Mutating a minibinder against a DUF2190 family protein

A lone proline sat on a strand within the binding site of the target, a DUF2190 family protein from Enterobacteriaceae. Its ring offered a small nonpolar surface among threonines, alanines and charged loop residues. The binder was a helical miniprotein of 79 residues. Every structure and outcome here reflected a computer model's judgment of the interface, and none was measured at the bench.

Target sequence: MSKNYVQDGTTVEWVNDSGKTVLSGELVVKDNLIGVAHADILQDGSGVLHTTGIFALPKEAEELTQGKRVYLRSDTATLTATESGNALVGTVWAAAETSDATVCVRLGY

Starting binder sequence: SRAMFERILKILRVYEGNALELGDEDALREIREFMAELERILATGEYGDPEVARRARERYREINAIAAEVSEALKRRRQ

Backbone model:
Amino acid sequence: MSKNYVQDGTTVEWVNDSGKTVLSGELVVKDNLIGVAHADILQDGSGVLHTTGIFALPKEAEELTQGKRVYLRSDTATLTATESGNALVGTVWAAAETSDATVCVRLGY
Amino acid sequence: SRAMFERILKILRVYEGNALELGDEDALREIREFMAELERILATGEYGDPEVARRARERYREINAIAAEVSEALKRRRQ
């Protein structure tokens, strides 16, 4: 019964196949895997991604209200409330104004 | 694409305003230099070159770090 417990699922080990060094704090979206790098991860290296938690991440020049879903524009690596064409990242944890460079987001949900 | 560069330029105008308000001359110079480069790319049509786009995205990653520091410093000043 407890034999099928693996871990809390707050982190995942990930082999960086992105084609670049991933920096600590950078958002990684790979298929449906979403996480923030704990430390720098060299190309082909293994590292830890945080799959939960609240992170300050770069955003588009738009207002974001608490509780809004946010999505990643892959071309600019910035968050937006616009769903179409963008990968789901999480939920706005605290409101951010158009002039704020980052938004606090809870990963995943 | 052209639309990506236009969106980045819109974001950079916000960053410029923040750097001006804070009085961070080094950040302001970095942001304005990148804005001028993007305006040239848009004017000349170079946005269609994949290598130009790749370099612009990498430069933007660097600028985002600067912008986050400026934005955070402004929040502390307002406290």

The binder met the target with its first and third helices. Helix 1 ran from the target's D75 and T76, past E60, to S99 and A101, while helix 3 crossed the proline, P58, and also reached K20 and E26. Each step introduced one or more binder mutations into the parent sequence, meaning the best design up to that point, and was judged against it.

Step 1 was N64->Y, in helix 3, where the asparagine had rested against the target's P58. The predicted effect was large and positive, and the mutant became the parent sequence. The tyrosine stayed on P58 and also reached the target's T102. Elsewhere, binder I11 picked up target T78, while binder Y60 and R61 stopped packing against target T76 and K20, respectively. A proline ring offers no hydrogen-bonding partner to an amide, so a side chain with more nonpolar surface probably suited it better.

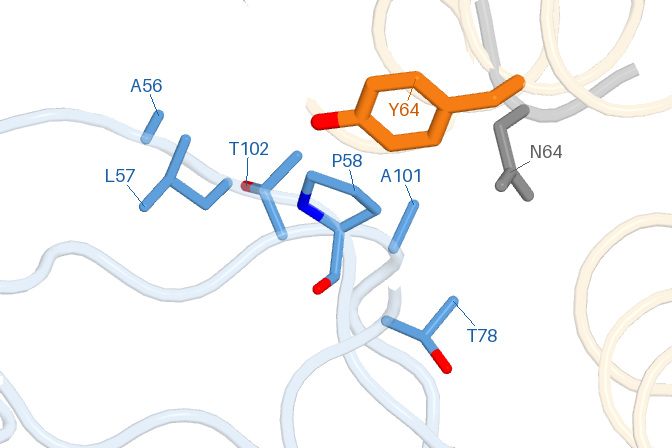
N64->Y beside target P58 and T102, with the old side chain in gray, the new one in orange and target residues in blue. In every panel, a dashed line is a polar contact in that particular model; some don't hold up in repeat predictions, and the text doesn't count them.

Step 2 combined R7->K, Y15->I and R61->K. In helix 1, R7 had formed a salt bridge with target D75 while lying against the like-charged R73, and Y15 had covered target A101. In helix 3, R61 had sat near the target's K20 and L23, pairing with E26 and hydrogen bonding to the backbone of T21. Together the mutations had a strongly negative predicted effect and were dropped. The binder could no longer be placed reliably on the target, which left no new contacts to examine. Lysine keeps arginine's charge but lacks its broad hydrogen-bonding group, and isoleucine lacks tyrosine's reach, so any of the three might have contributed.

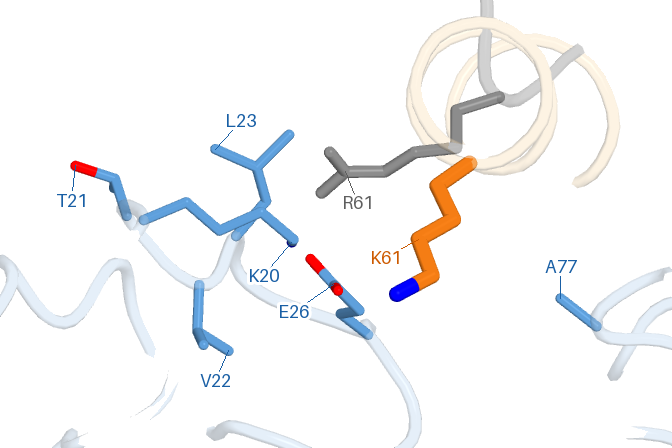
R61->K with target K20, T21, L23 and E26.

Step 3 made three mutations in helix 3: R57->Q, A65->R and R77->A. R57 had only grazed the target's D75, and the other two residues had no lasting contact. The predicted effect was positive, so all three entered the parent sequence. Q57 hydrogen bonded to the backbone of D75, while R65 and A77 found no consistent partner. That bond was the visible difference, but the gain could not be assigned to any one member of the group.

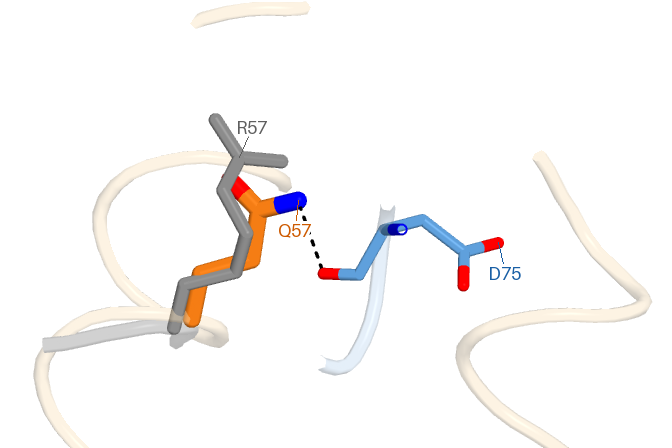
R57->Q next to target D75.

In step 4, I11->Y replaced a helix 1 isoleucine that had leaned on the target's E60. The parent sequence was retained, because the predicted effect was strongly negative. Yet the tyrosine hydrogen bonded to target E60 and T78 and packed against both, as well as T76. Farther off, binder K75 traded its salt bridge with target D100 for simple packing. The bulky ring may have crowded this spot and shifted the binder, a reminder that added contacts need not improve an interface.

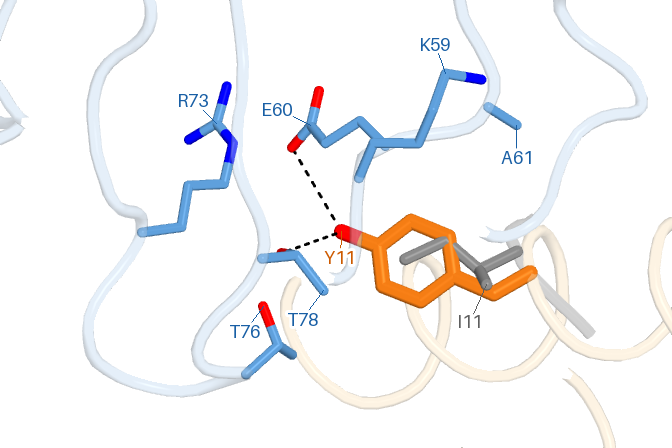
I11->Y among target E60, T76 and T78.

Step 5, S71->E, lengthened a helix 3 serine that had brushed the target's D100 and A101. Its predicted effect was neutral, and serine stayed. The glutamate packed against both residues and formed hydrogen bonds to target T102 and to the backbone of A101 and T102. However, it also brought a negative charge close to D100, and binder K75 lost its salt bridge to that aspartate. The gains and costs plausibly cancelled.

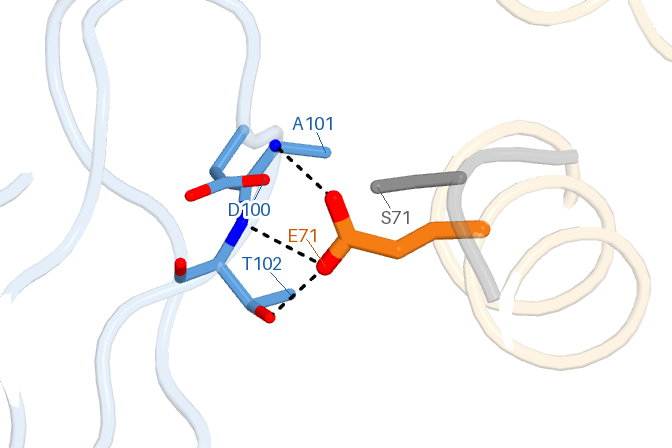
S71->E with target D100, A101 and T102.

Step 6 tested E72->L at the next position, where the glutamate had made glancing contact with target T102. The prediction hardly moved, and the mutation was not kept. Leucine made no persistent contact, which suggested that it had no nonpolar surface within easy reach.

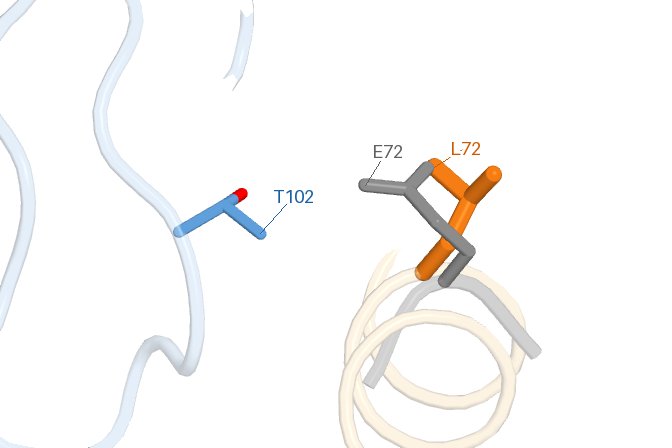
E72->L near target T102.

Step 7 brought together E25->R, Y64->N and S71->D. E25, in helix 2, had no regular target partner, Y64 had lain on target P58 and T102, and S71 had lightly touched target D100 and A101. A large negative predicted effect ruled the set out. R25 remained out of contact, N64 held only P58, and binder Y60 regained target T76. D71 packed against D100 and A101 and hydrogen bonded to T102, at the price of placing like charges together. Undoing the first step was a likely cause, although repulsion at position 71 or the charge reversal in helix 2 could have added to it.

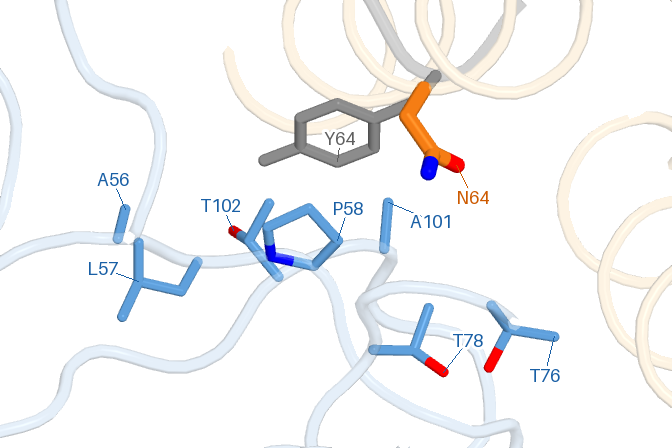
Y64->N with target P58, T76, T78 and T102.

Step 8, Y60->F, removed the hydroxyl from a helix 3 ring that had packed against the target's T78. This had a positive predicted effect, and F60 was carried forward in the parent sequence. The phenylalanine touched target T76 as well as T78. Each threonine carries a methyl group, and a wholly nonpolar ring may have settled against the pair more easily with no hydroxyl to accommodate.

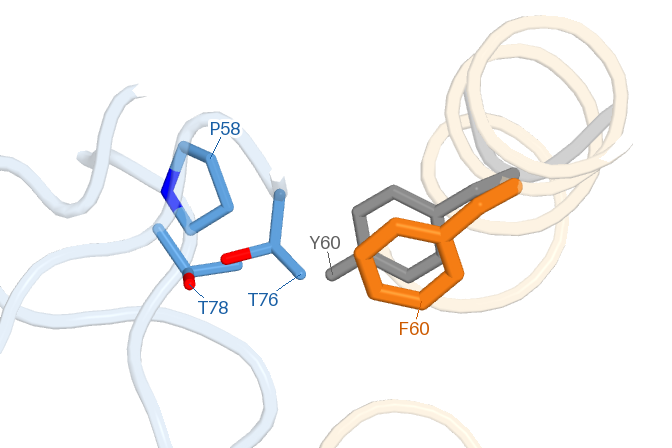
Y60->F beside target P58, T76 and T78.

Step 9 repeated S71->E in the new parent sequence, where the serine just reached target A101. The predicted effect was again negligible, and the mutation was left behind. Glutamate made the same hydrogen bonds to target A101 and T102 as before, and binder I11 gained contact with target T78. The nearby negative charge of target D100 may once more have offset those bonds.

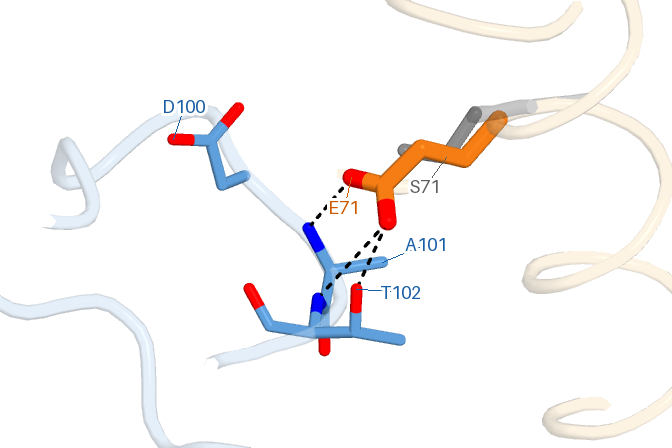
S71->E alongside target D100, A101 and T102.

Step 10 reversed a charge late in helix 3 with K75->E. The lysine had only skimmed the target's T102. The predicted effect came out negative, so lysine remained. E75 had no stable contact, while binder I11 again picked up target T78. Losing so faint a touch explained little, but K75 had paired with target D100 in earlier structures, and a negative charge was probably less welcome near that acidic loop.

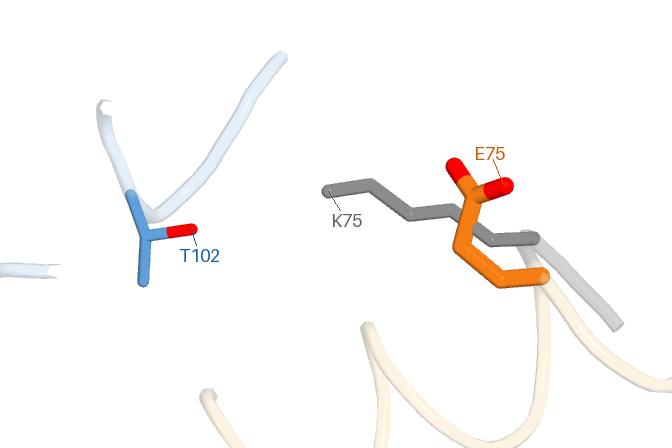
K75->E near target T102.

Step 11 was T44->S, at a helix 2 position with no sustained target contact. No appreciable effect was predicted, and the parent sequence stood. Serine was likewise away from the interface, where losing a methyl group apparently mattered little.

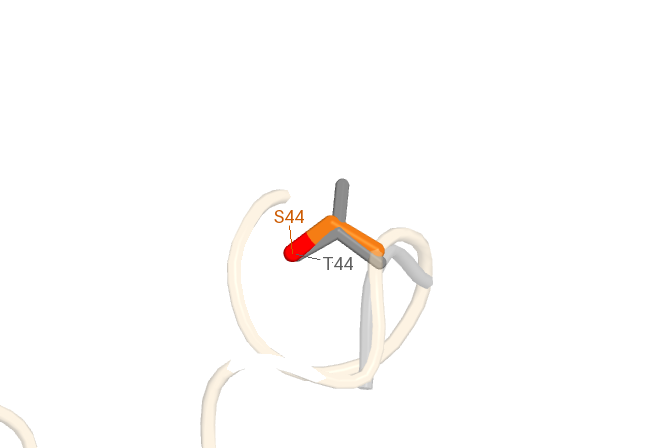
T44->S, with no target residue near enough to be drawn.

In step 12, K10->A shortened a helix 1 lysine that had lain against the target's A61. The result was a neutral predicted effect, and the alanine was not adopted. It still grazed A61, and the lysine's fuller contact seemed to have contributed little.

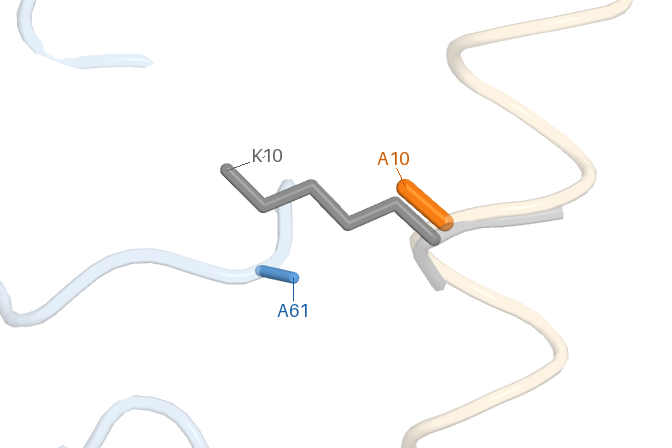
K10->A next to target A61.

Step 13, Y64->T, put a small branched residue in place of the ring that spanned target P58 and T102. The predicted effect was close to nil, leaving tyrosine in the parent sequence. Threonine kept P58 and gave up T102, so the longer reach appeared dispensable, at least with binder F60 present. Asparagine had also touched P58, but threonine could offer the proline a methyl group, which may have been the difference.

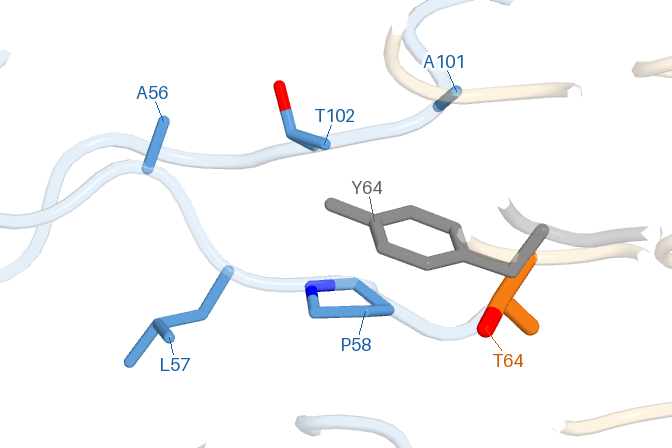
Y64->T with target L57, P58 and T102.

Step 14 restored a starting residue through Q57->R, replacing the glutamine that hydrogen bonded to the backbone of target D75. The predicted effect was neither positive nor negative, and Q57 stayed. Arginine packed against D75 without the backbone bond. That bond therefore looked unnecessary here, and the gain in step 3 may have owed something to the other two mutations or to the combination.

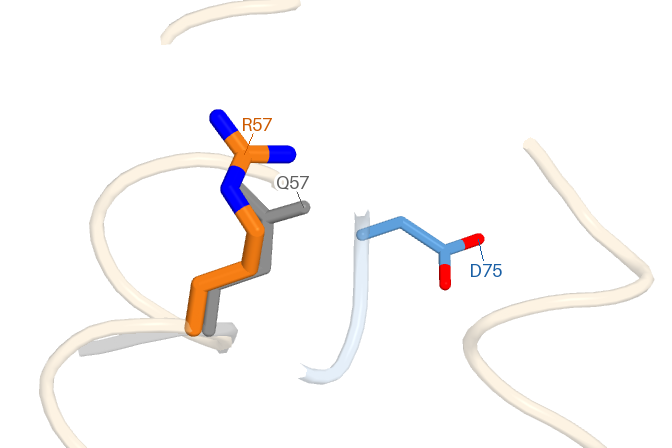
Q57->R beside target D75.

Step 15 introduced Y64->I, again replacing the tyrosine on target P58 and T102. With an essentially neutral predicted effect, it did not displace the parent sequence. Isoleucine rested on P58 alone, and binder I11 gained target T78. An aliphatic side chain evidently could cover the proline about as well as an aromatic one.

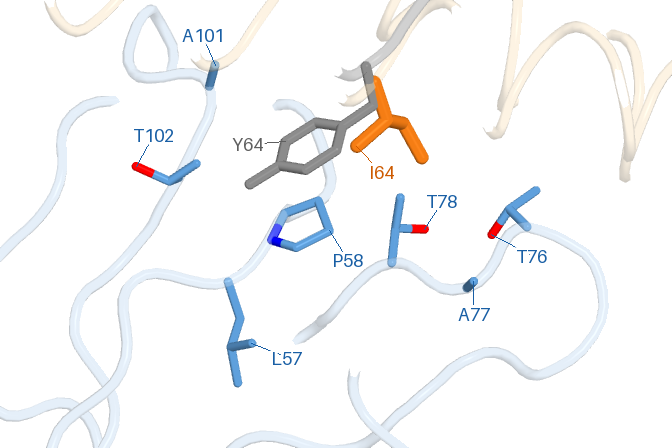
Y64->I among target P58, T78 and T102.

Step 16, K10->R, exchanged the lysine lying on target A61 for another positively charged residue. The prediction was much the same, and lysine was kept. Arginine made only slight contact with A61. Taken with the alanine result, this suggested that neither size nor charge mattered much at binder position 10.

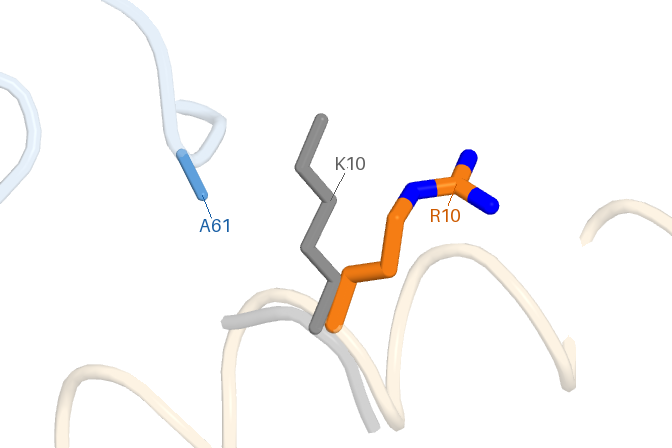
K10->R next to target A61.

Step 17 made Y15->I by itself, replacing the helix 1 ring that had rested on the target's A101. Here the predicted effect was large and negative, and the parent sequence kept its tyrosine. Isoleucine had no dependable contact with the target. Binder Y64 now packed against A101 and hydrogen bonded to its backbone, but this did not compensate. The shorter, branched side chain probably could not span the gap to so small a residue. This mutation might have accounted for much of the loss in step 2, though the two lysine mutations there were never tested separately.

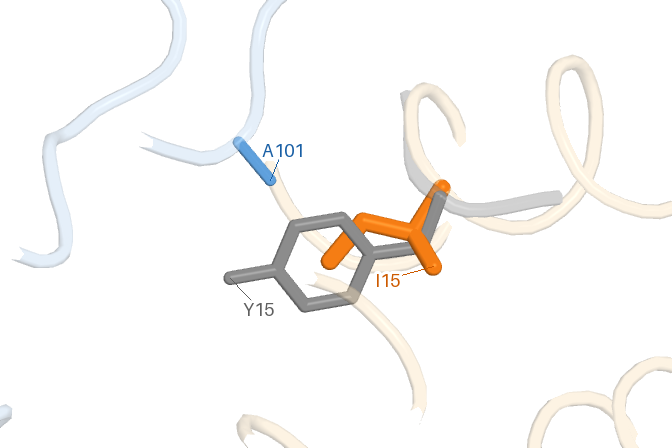
Y15->I near target A101.

Step 18 was Y64->V, at the tyrosine contacting target P58 and T102. Its predicted effect proved neutral, and the parent sequence was unchanged. Like threonine and isoleucine, valine touched only P58, consistent with a modest nonpolar surface being enough there.

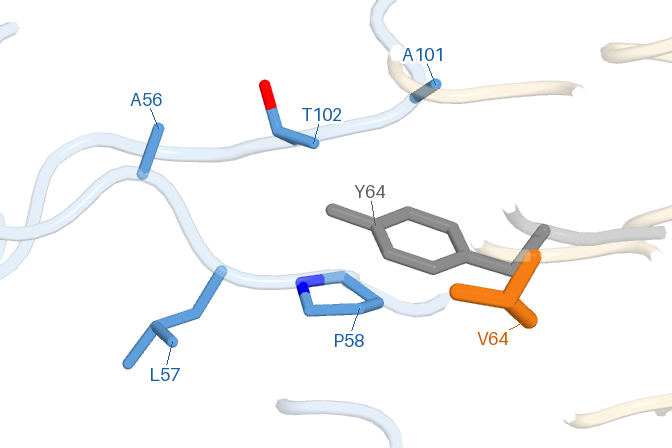
Y64->V with target A56, P58 and T102.

The best design overall was the one produced in step 8, carrying R57->Q, Y60->F, N64->Y, A65->R and R77->A. Relative to the start, the combined predicted effect was strongly positive, and the interface was modelled with confidence. In this structure binder R65 lay against target L23, a contact it had not held when first introduced.

Final binder sequence: SRAMFERILKILRVYEGNALELGDEDALREIREFMAELERILATGEYGDPEVARRAQERFREIYRIAAEVSEALKRARQ

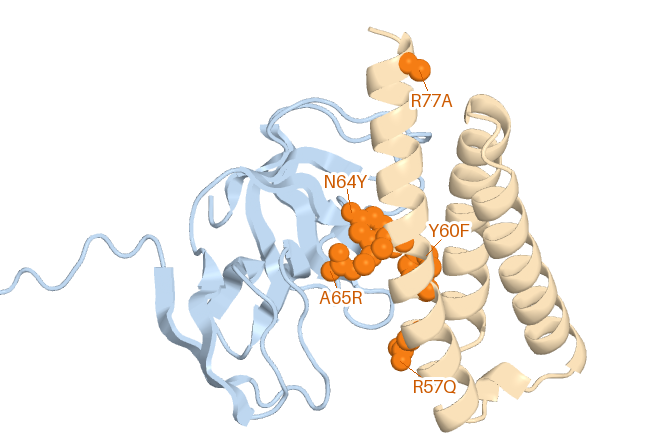
The whole final complex, with the target in pale blue, the binder in pale orange and side chains that differ from the start as orange spheres.

The predictions favored a binder that laid nonpolar side chains over the target's proline and the small residues around it. Binder position 15 did far better with tyrosine than isoleucine at target A101, and position 60 preferred phenylalanine to tyrosine against target T76 and T78. At position 64, over target P58, tyrosine far outdid asparagine, while threonine, valine and isoleucine matched tyrosine in the F60 background. Around these contacts, binder R7 formed salt bridges with target E60 and D75, and binder R61 with target E26. Both arginines seemed prudent to keep, although their individual worth was not established.

The predictions disfavored swapping isoleucine for a bulky tyrosine at binder position 11, and lysine for glutamate at position 75. Extra hydrogen bonds from an acidic residue at position 71, beside target D100, brought no predicted benefit, while binder positions 10, 44, 57 and 72 tolerated the alternatives tried. On the whole, the predictions rewarded nonpolar packing of suitable size, with added negative charge kept away from the target's D100 loop.